Client: A tryptophan sits in a loop just past a strand of my target, the ChsH2 rubredoxin-like zinc ribbon domain-containing protein from the Terrabacteria group. What suits that site?

The target: MTEKKTIAMTNDDGAPLFTWPSENPQLIGAKCKTCGEVVFPKRNQCPICYTETMEEILLSTKGKVYSSAVTFLAPWAGFNKGKVPYEVAHVELPEKVLIPTRTSPDLKTGDISPIPIGATVELVIIEWGDDEKGNTVMMHTFRPVVPRA

My 69-residue starting minibinder: MERYRAELTLRKSRDSYKKVVTTAYKDDDGYFSLTINDNMVKFSSNDVPLVHLVFDPEYGIVSIRLEKL

This is the structural model for those sequences.
């Protein structure tokens, strides 16, 4: 019997997006040692000054909603292809980095207004889907610390 | 409601993008609403007039550029 495994979602280079497994998961970003710009996911080259002096950092787990949308336009790819409606957001962390995310929990029937700008949200790692080898892929989301009405 | 021209950039695949132009409406609460082929999108952002909504693993709306009419 093959033991079920959970793995963190990866960036395009195959690096995990957050620490996993962990009692306290954190998103893995990078900070430019030359200009101080913080990015997520981590990358080797700074998008602002173009140097390659990025240092891996672990990011804060709470932030504020910077942009949010509820959409009925179906995703074209991924584990949720064709599934609507859904909510996405960009969350600003104290490190001054914007994190693209789905919010959690999933939307309830009848409420189609996005989570308000400035709402305080916290990182929640959820089961996202299964890969071709049967592993459960985990994904970062953010949920409002004050539950929606 | 205030009317806006909305130019959406959609990511259709890893290397494929499409632009769509429609009308968006801003309500009294500050939310924008628009439709694409009868599919509603309702949003708000600190980045108006250029809103970014990228969520890379699922491809979809990348950005919305707004111009008041």
């Amino acid at each position: 019997m093959t033991e079920k495994k959970t793995i963190a979602m990866t960036n395009d280079d195959g690096a995990p997006l957050f620490t996993w497994p962990s009692e306290n998961p954190q998103l893995i970003g990078a900070k430019c040692k030359t200009c101080g710009e913080v990015v997520f996911p981590k990358r080797n080259q700074c998008p602002i000054c173009y140097t390659e002096t990025m240092e891996e950092i672990l990011l804060s787990t709470k932030g504020k909603v910077y942009s949010s949308a509820v959409t009925f336009l179906a995703p074209w790819a991924g584990f949720n292809k064709g599934k609507v409606p859904y909510e996405v957001a960009h969350v600003e962390l104290p490190e001054k980095v914007l994190i693209p995310t789905r919010t959690s929990p999933d939307l309830k029937t009848g409420d189609i207004s996005p989570i308000p700008i400035g709402a305080t949200v916290e990182l929640v790692i959820i089961e996202w889907g299964d890969d071709e080898k049967g592993n459960t892929v985990m994904m970062h989301t953010f949920r409002p610390v004050v539950p929606r009405a | 409601m205030e009317r806006y021209r909305a130019e959406l950039t959609l990511r259709k695949s890893r290397d494929s993008y499409k632009k769509v132009v429609t009308t968006a409406y801003k309500d009294d609460d500050g939310y924008f609403s628009l439709t694409i082929n009868d599919n509603m999108v309702k949003f708000s952002s600190n980045d108006v007039p250029l809103v970014h909504l990228v969520f890379d693993p699922e491809y979809g709306i990348v950005s919305i550029r707004l111009e008041k009419l």

Consultant: The structures here are computed, and each binding outcome is predicted from a modelled interface rather than measured. Binder residues 39 to 46 run along target Y66 to L73, pairing backbone to backbone, while binder loops reach that tryptophan, target W76. Each variant builds on the best design so far, and only improvements are kept.

Client: Does K12R+N39T make this a weaker binder?

Consultant: Yes, it is predicted to be weaker. Binder R12 still rests on target W76, and T39, though branched, keeps asparagine's contacts with target F72 and L73. The contacts don't explain the loss.

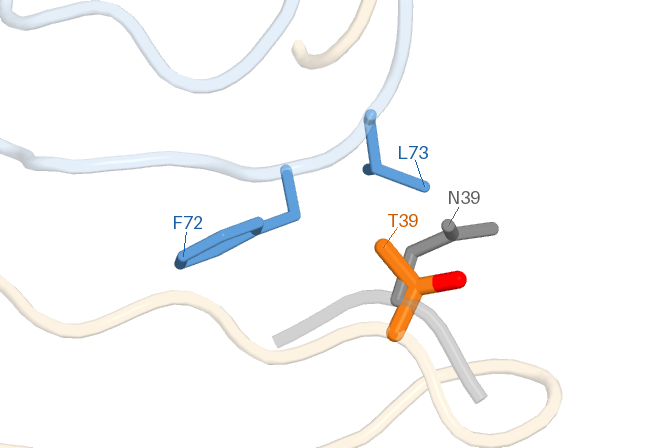
N39T beside target F72 and L73, with the old side chain gray, the new one orange and target residues blue. Here and below, any dashes link polar atoms that lie close in one sampled model; only those that persist from model to model count as bonds in the text.

Client: K12H+N46Q would impair recognition of the target. True?

Consultant: Not true; predicted recognition stays about steady, so the start stands. Binder H12 only grazes target W76, while the longer Q46 keeps the backbone bond to target Y66 and reaches target I117. Gains and losses may cancel.

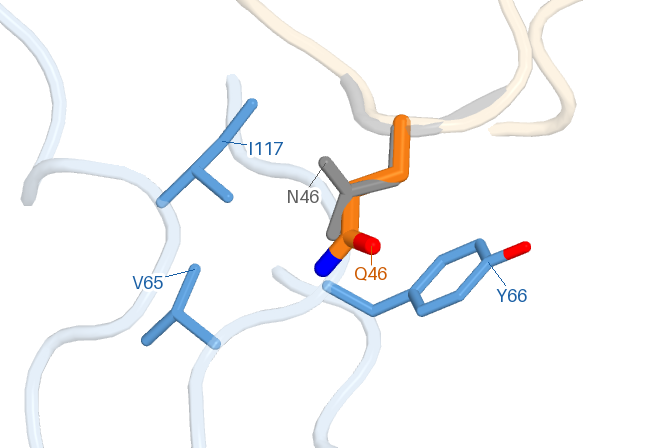
N46Q with target V65, Y66 and I117.

Client: True or false: F55E+E58R would favor binding.

Consultant: False; it is expected to disfavor binding. Binder 55 loses its packing against target P100, W128 and their neighbors. Reversing the charge at binder 58 removes a salt bridge to target R102, and its hydrogen bonds go too. Either change could be responsible.

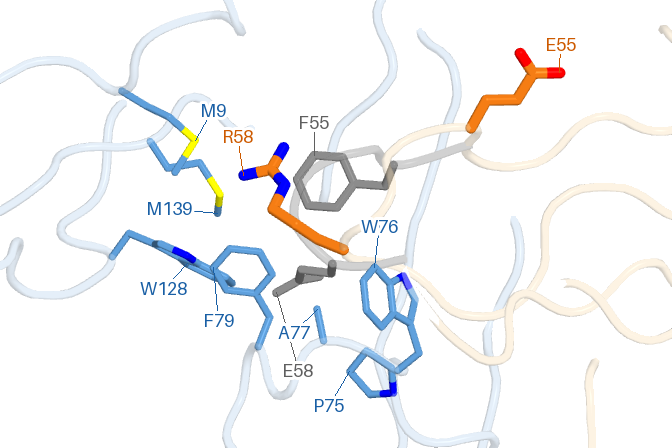
F55E+E58R with target W76, F79, W128 and M139.

Client: How would you rate N46D+D47N?

Consultant: Very harmful, the prediction says. Binder 46 loses its backbone bond to target Y66, although N47 still hydrogen-bonds to that tyrosine. This end of the strand pairing may be loosening.

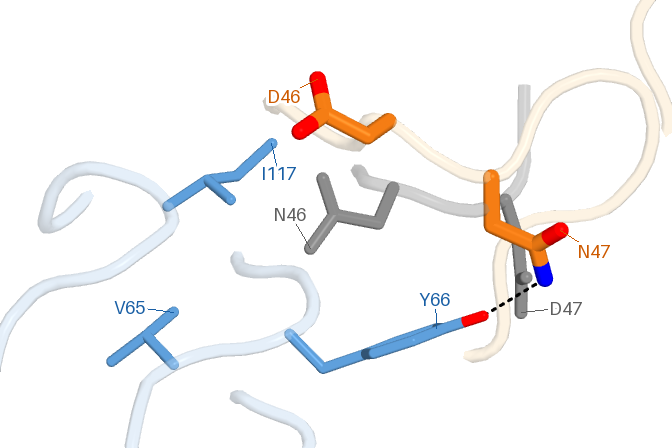
N46D+D47N near target V65, Y66 and I117.

Client: Will Y31L+K42H let the binder engage the target more strongly?

Consultant: No, less strongly, as modelled. Binder L31 lacks the hydroxyl that bonded to the backbone of target P114, and the shorter H42 loses lysine's hydrogen bond to target S113. Both losses plausibly contribute.

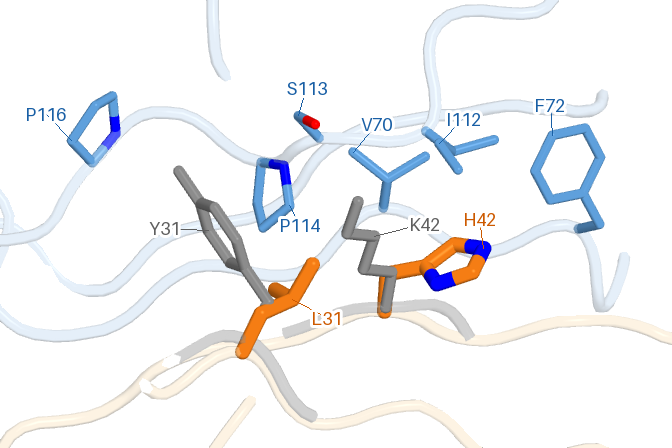
Y31L+K42H with target V70, I112, S113 and P114.

Client: I wonder whether K12P+M40L+V54P weakens binding.

Consultant: It is predicted to strengthen it, in fact, and all three changes carry forward. Binder P54 trades a backbone bond to target H90 for packing against target V88, A89, H90 and P100; its rigid ring may settle the loop there. Binder L40 keeps methionine's contacts, and P12 scarcely meets target W76. No single change can take the credit.

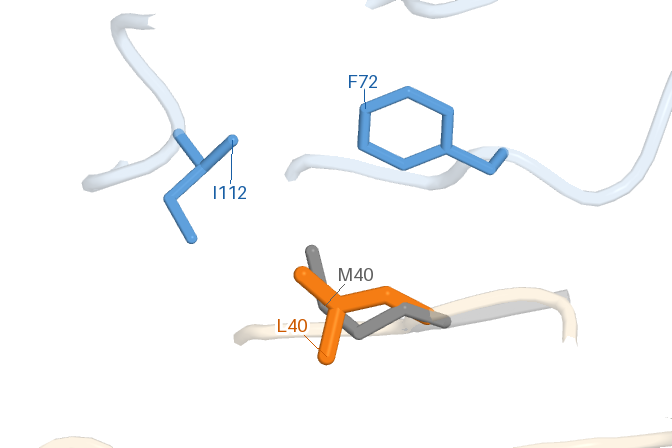
M40L beside target F72 and I112.

Client: Y31F+L50E would impair recognition. Is that true?

Consultant: True, predicted recognition suffers. Binder F31 still lies against target P114 but cannot hydrogen-bond to its backbone. Binder 50 has no lasting target contact either way, though a new charge there could affect the fold.

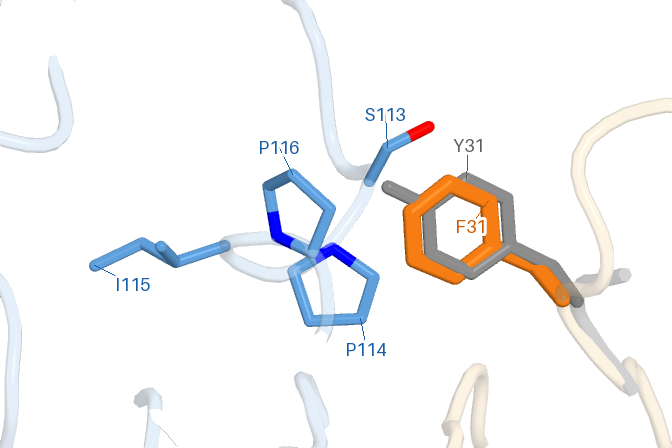
Y31F with target S113 through P116.

Client: True or false: K42Y+E58D would favor binding over the best design so far.

Consultant: False; computed binding is far poorer. Binder Y42 loses the hydrogen bond to target S113, and L40 leaves target I112, perhaps displaced by the bulky ring. Binder D58 gains a backbone bond to target W76, apparently too little to compensate.

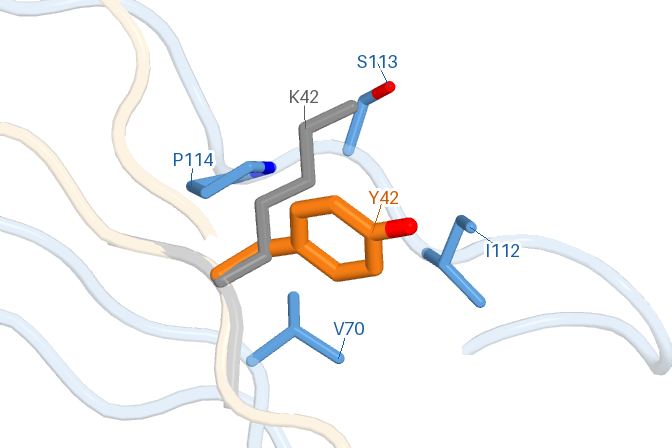
K42Y among target V70, I112, S113 and P114.

Client: Rate S44N+P54N for me.

Consultant: Most likely neutral, by prediction, so it isn't kept. Binder N44 holds the backbone bond to target S68. Binder N54 gives up most of proline's packing, possibly offset by new contacts such as binder S45 bonding to target S67.

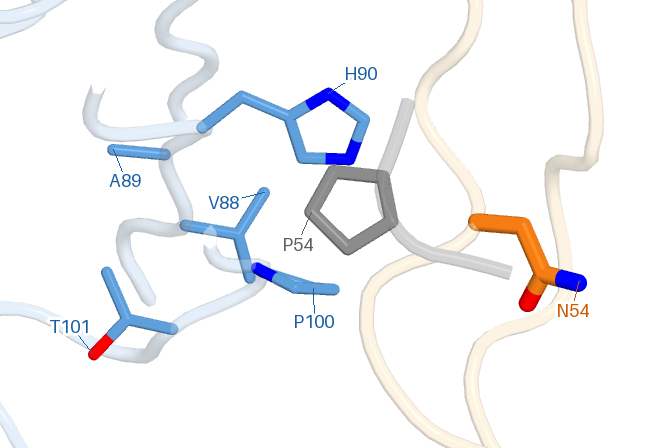
P54N facing target V88, A89, H90 and P100.

Client: Will L10P+P54I make the binder engage more strongly?

Consultant: No, far less strongly in the model. Binder I54 keeps target H90 and P100 but loses target V88 and A89. Binder P10 makes no steady target contact, yet proline lacks the amide hydrogen used in strand pairing and may disturb the binder's first strand.

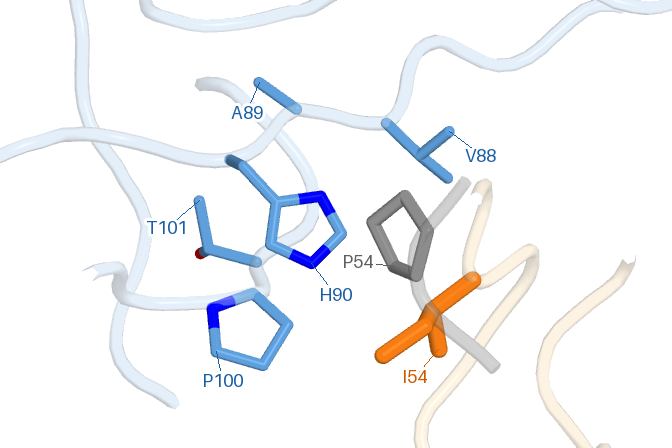
P54I facing target V88, A89, H90 and P100.

Client: Might P57V+E58R give a weaker binder?

Consultant: Yes, a weaker one is predicted. Binder 57 leaves target W76 and binder 58 leaves target G78, suggesting that this loop loses its hold around the tryptophan.

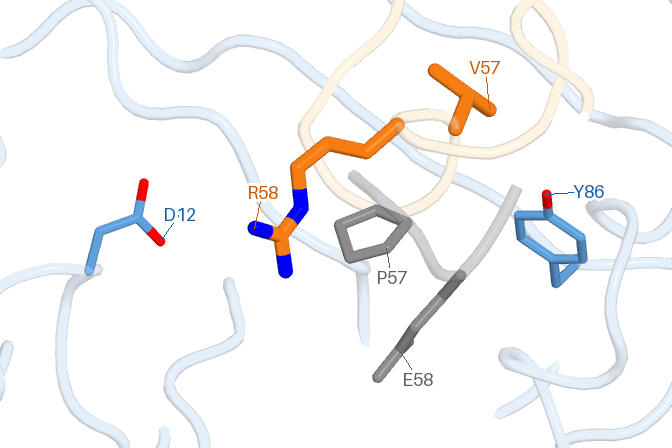
P57V+E58R with target D12 and Y86, the old binder laid onto the new pose.

Client: Suppose I say N39A+S44N impairs recognition. True?

Consultant: Not true; predicted recognition improves, and both changes join the best design so far. The smaller binder A39 still meets target F72 and L73, and N44 retains target S68 and I117. Alanine may suit its nonpolar neighbors, but the unchanged contacts don't explain the gain.

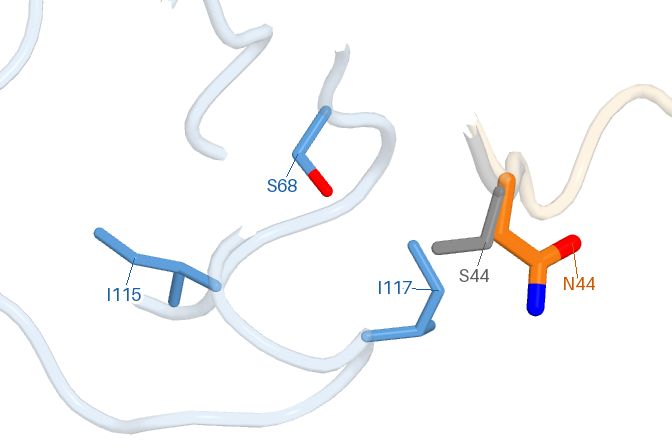
S44N beside target S68, I115 and I117.

Client: True or false: K42R+P49K+F55L would favor binding.

Consultant: False; the model disfavors it. Binder R42 keeps the positive charge but loses the bond to target S113, so shape may matter here. Binder K49 makes no lasting contact, and L55 only brushes target P100.

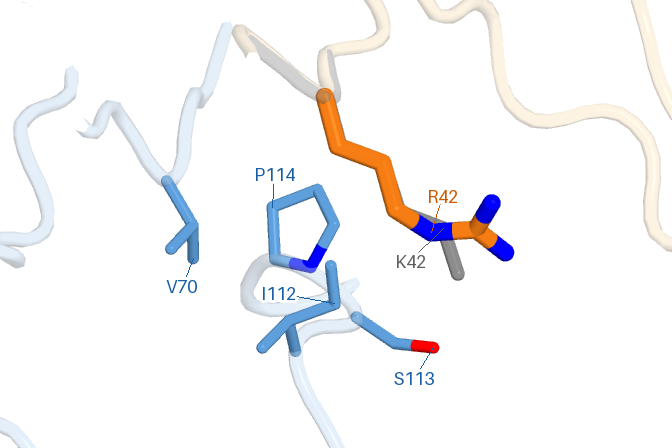
K42R with target V70, I112, S113 and P114.

Client: How does N44A+D47N rate?

Consultant: Harmful, most likely, going by the prediction. Binder A44 preserves the backbone pairing, but N47 loses the hydrogen bond to target Y66. A charged aspartate may be the better acceptor for that tyrosine.

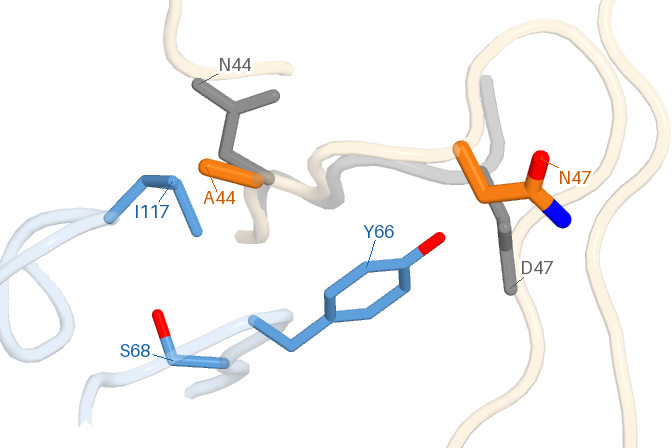
N44A+D47N near target Y66, S68 and I117.

Client: Will N37V+K42R let it engage more strongly?

Consultant: No, less strongly, as computed. Binder V37 gains nonpolar contact with target L73, but R42 again loses target S113, and this time target I112 too. That points toward lysine, though arginine never appears as a lone change.

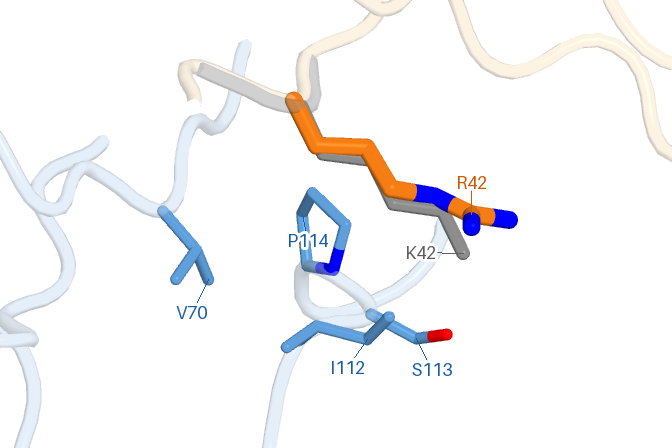
K42R beside target V70, I112, S113 and P114.

Client: Could you tell me whether A39S+E58Q weakens the binder?

Consultant: Yes, weaker binding is expected. Binder S39 adds a hydrogen bond to the backbone of target F72, but Q58 lets go of target W76 and A77, which may cost more.

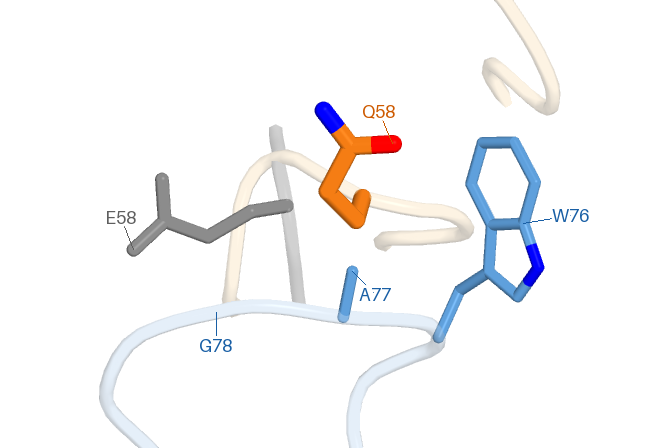
E58Q with target W76, A77 and G78.

Client: R11L+N44K+D47L would impair recognition. True?

Consultant: True, according to the prediction. Binder 11 and 44 keep their backbone bonds. Binder L47 touches more of the target but cannot hydrogen-bond to target Y66, and binder Y31 loses its bond to target P114. Extra packing seems a poor substitute.

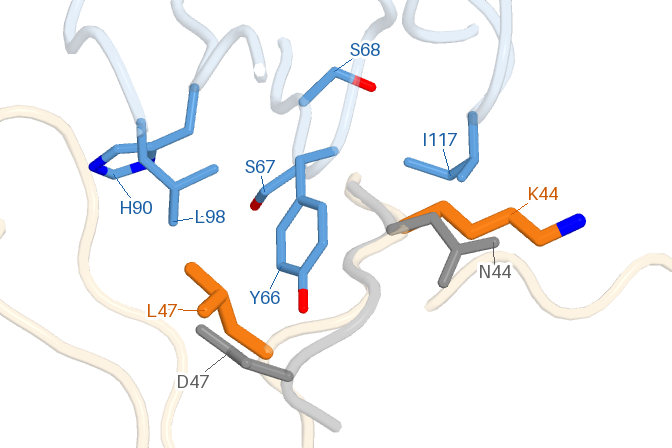
N44K+D47L among target Y66, S67, S68, H90 and I117.

Client: True or false: A39H+N44D+N46D would favor binding.

Consultant: False; predicted binding is much worse. No reliable bound arrangement emerges, so there are no new contacts to interpret. Both variants containing N46D fare very badly, which casts suspicion on it without proving anything.

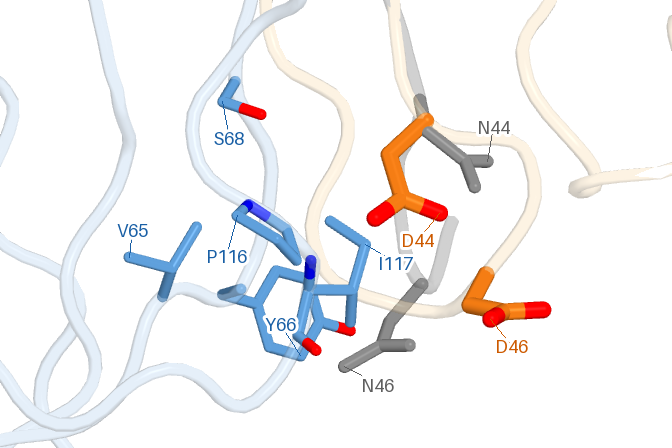
N44D+N46D near target Y66, S68 and I117, the variant laid onto the earlier design's pose.

Client: What is your rating of Y31F+D47N?

Consultant: Most likely harmful, as modelled. Binder F31 loses the bond to the backbone of target P114, and N47 hardly reaches target Y66. Both changes nearly preserve shape, which suggests that the polar groups matter.

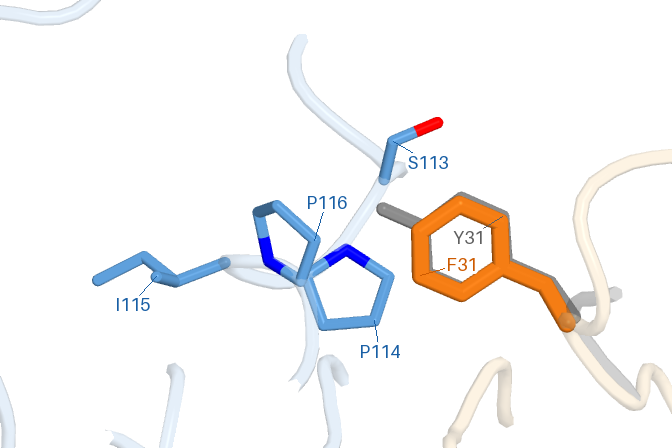
Y31F beside target S113 through P116.

Client: Which design comes out best overall?

Consultant: The one carrying K12P+N39A+M40L+S44N+V54P. It is predicted to bind better than the start, with a confidently modelled interface.

Its sequence: MERYRAELTLRPSRDSYKKVVTTAYKDDDGYFSLTINDALVKFNSNDVPLVHLPFDPEYGIVSIRLEKL

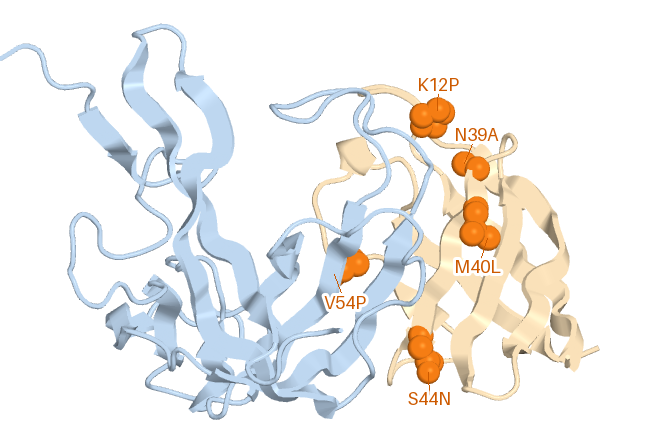
The whole final complex, target pale blue and binder pale orange, with side chains that differ from the start as orange spheres.

Client: So what does this target want from a binder?

Consultant: The predictions favor a paired strand, with binder 40, 42, 44 and 46 bonding to the backbone of target F72, V70, S68 and Y66. Around it they favor specific hydrogen bonds: binder Y31 to target P114, binder K42 to target S113, and binder D47 to target Y66. The preferred binder also has a small A39 and nonpolar L40 beside target F72, a compact P54 against target V88 to H90, and P57 and E58 holding target W76.

They disfavor variants that remove the hydroxyl at binder 31, replace K42, D47 or E58, put aspartate at 46, or put proline in the first strand. Since the changes always come in groups, each preference for a single position remains an inference.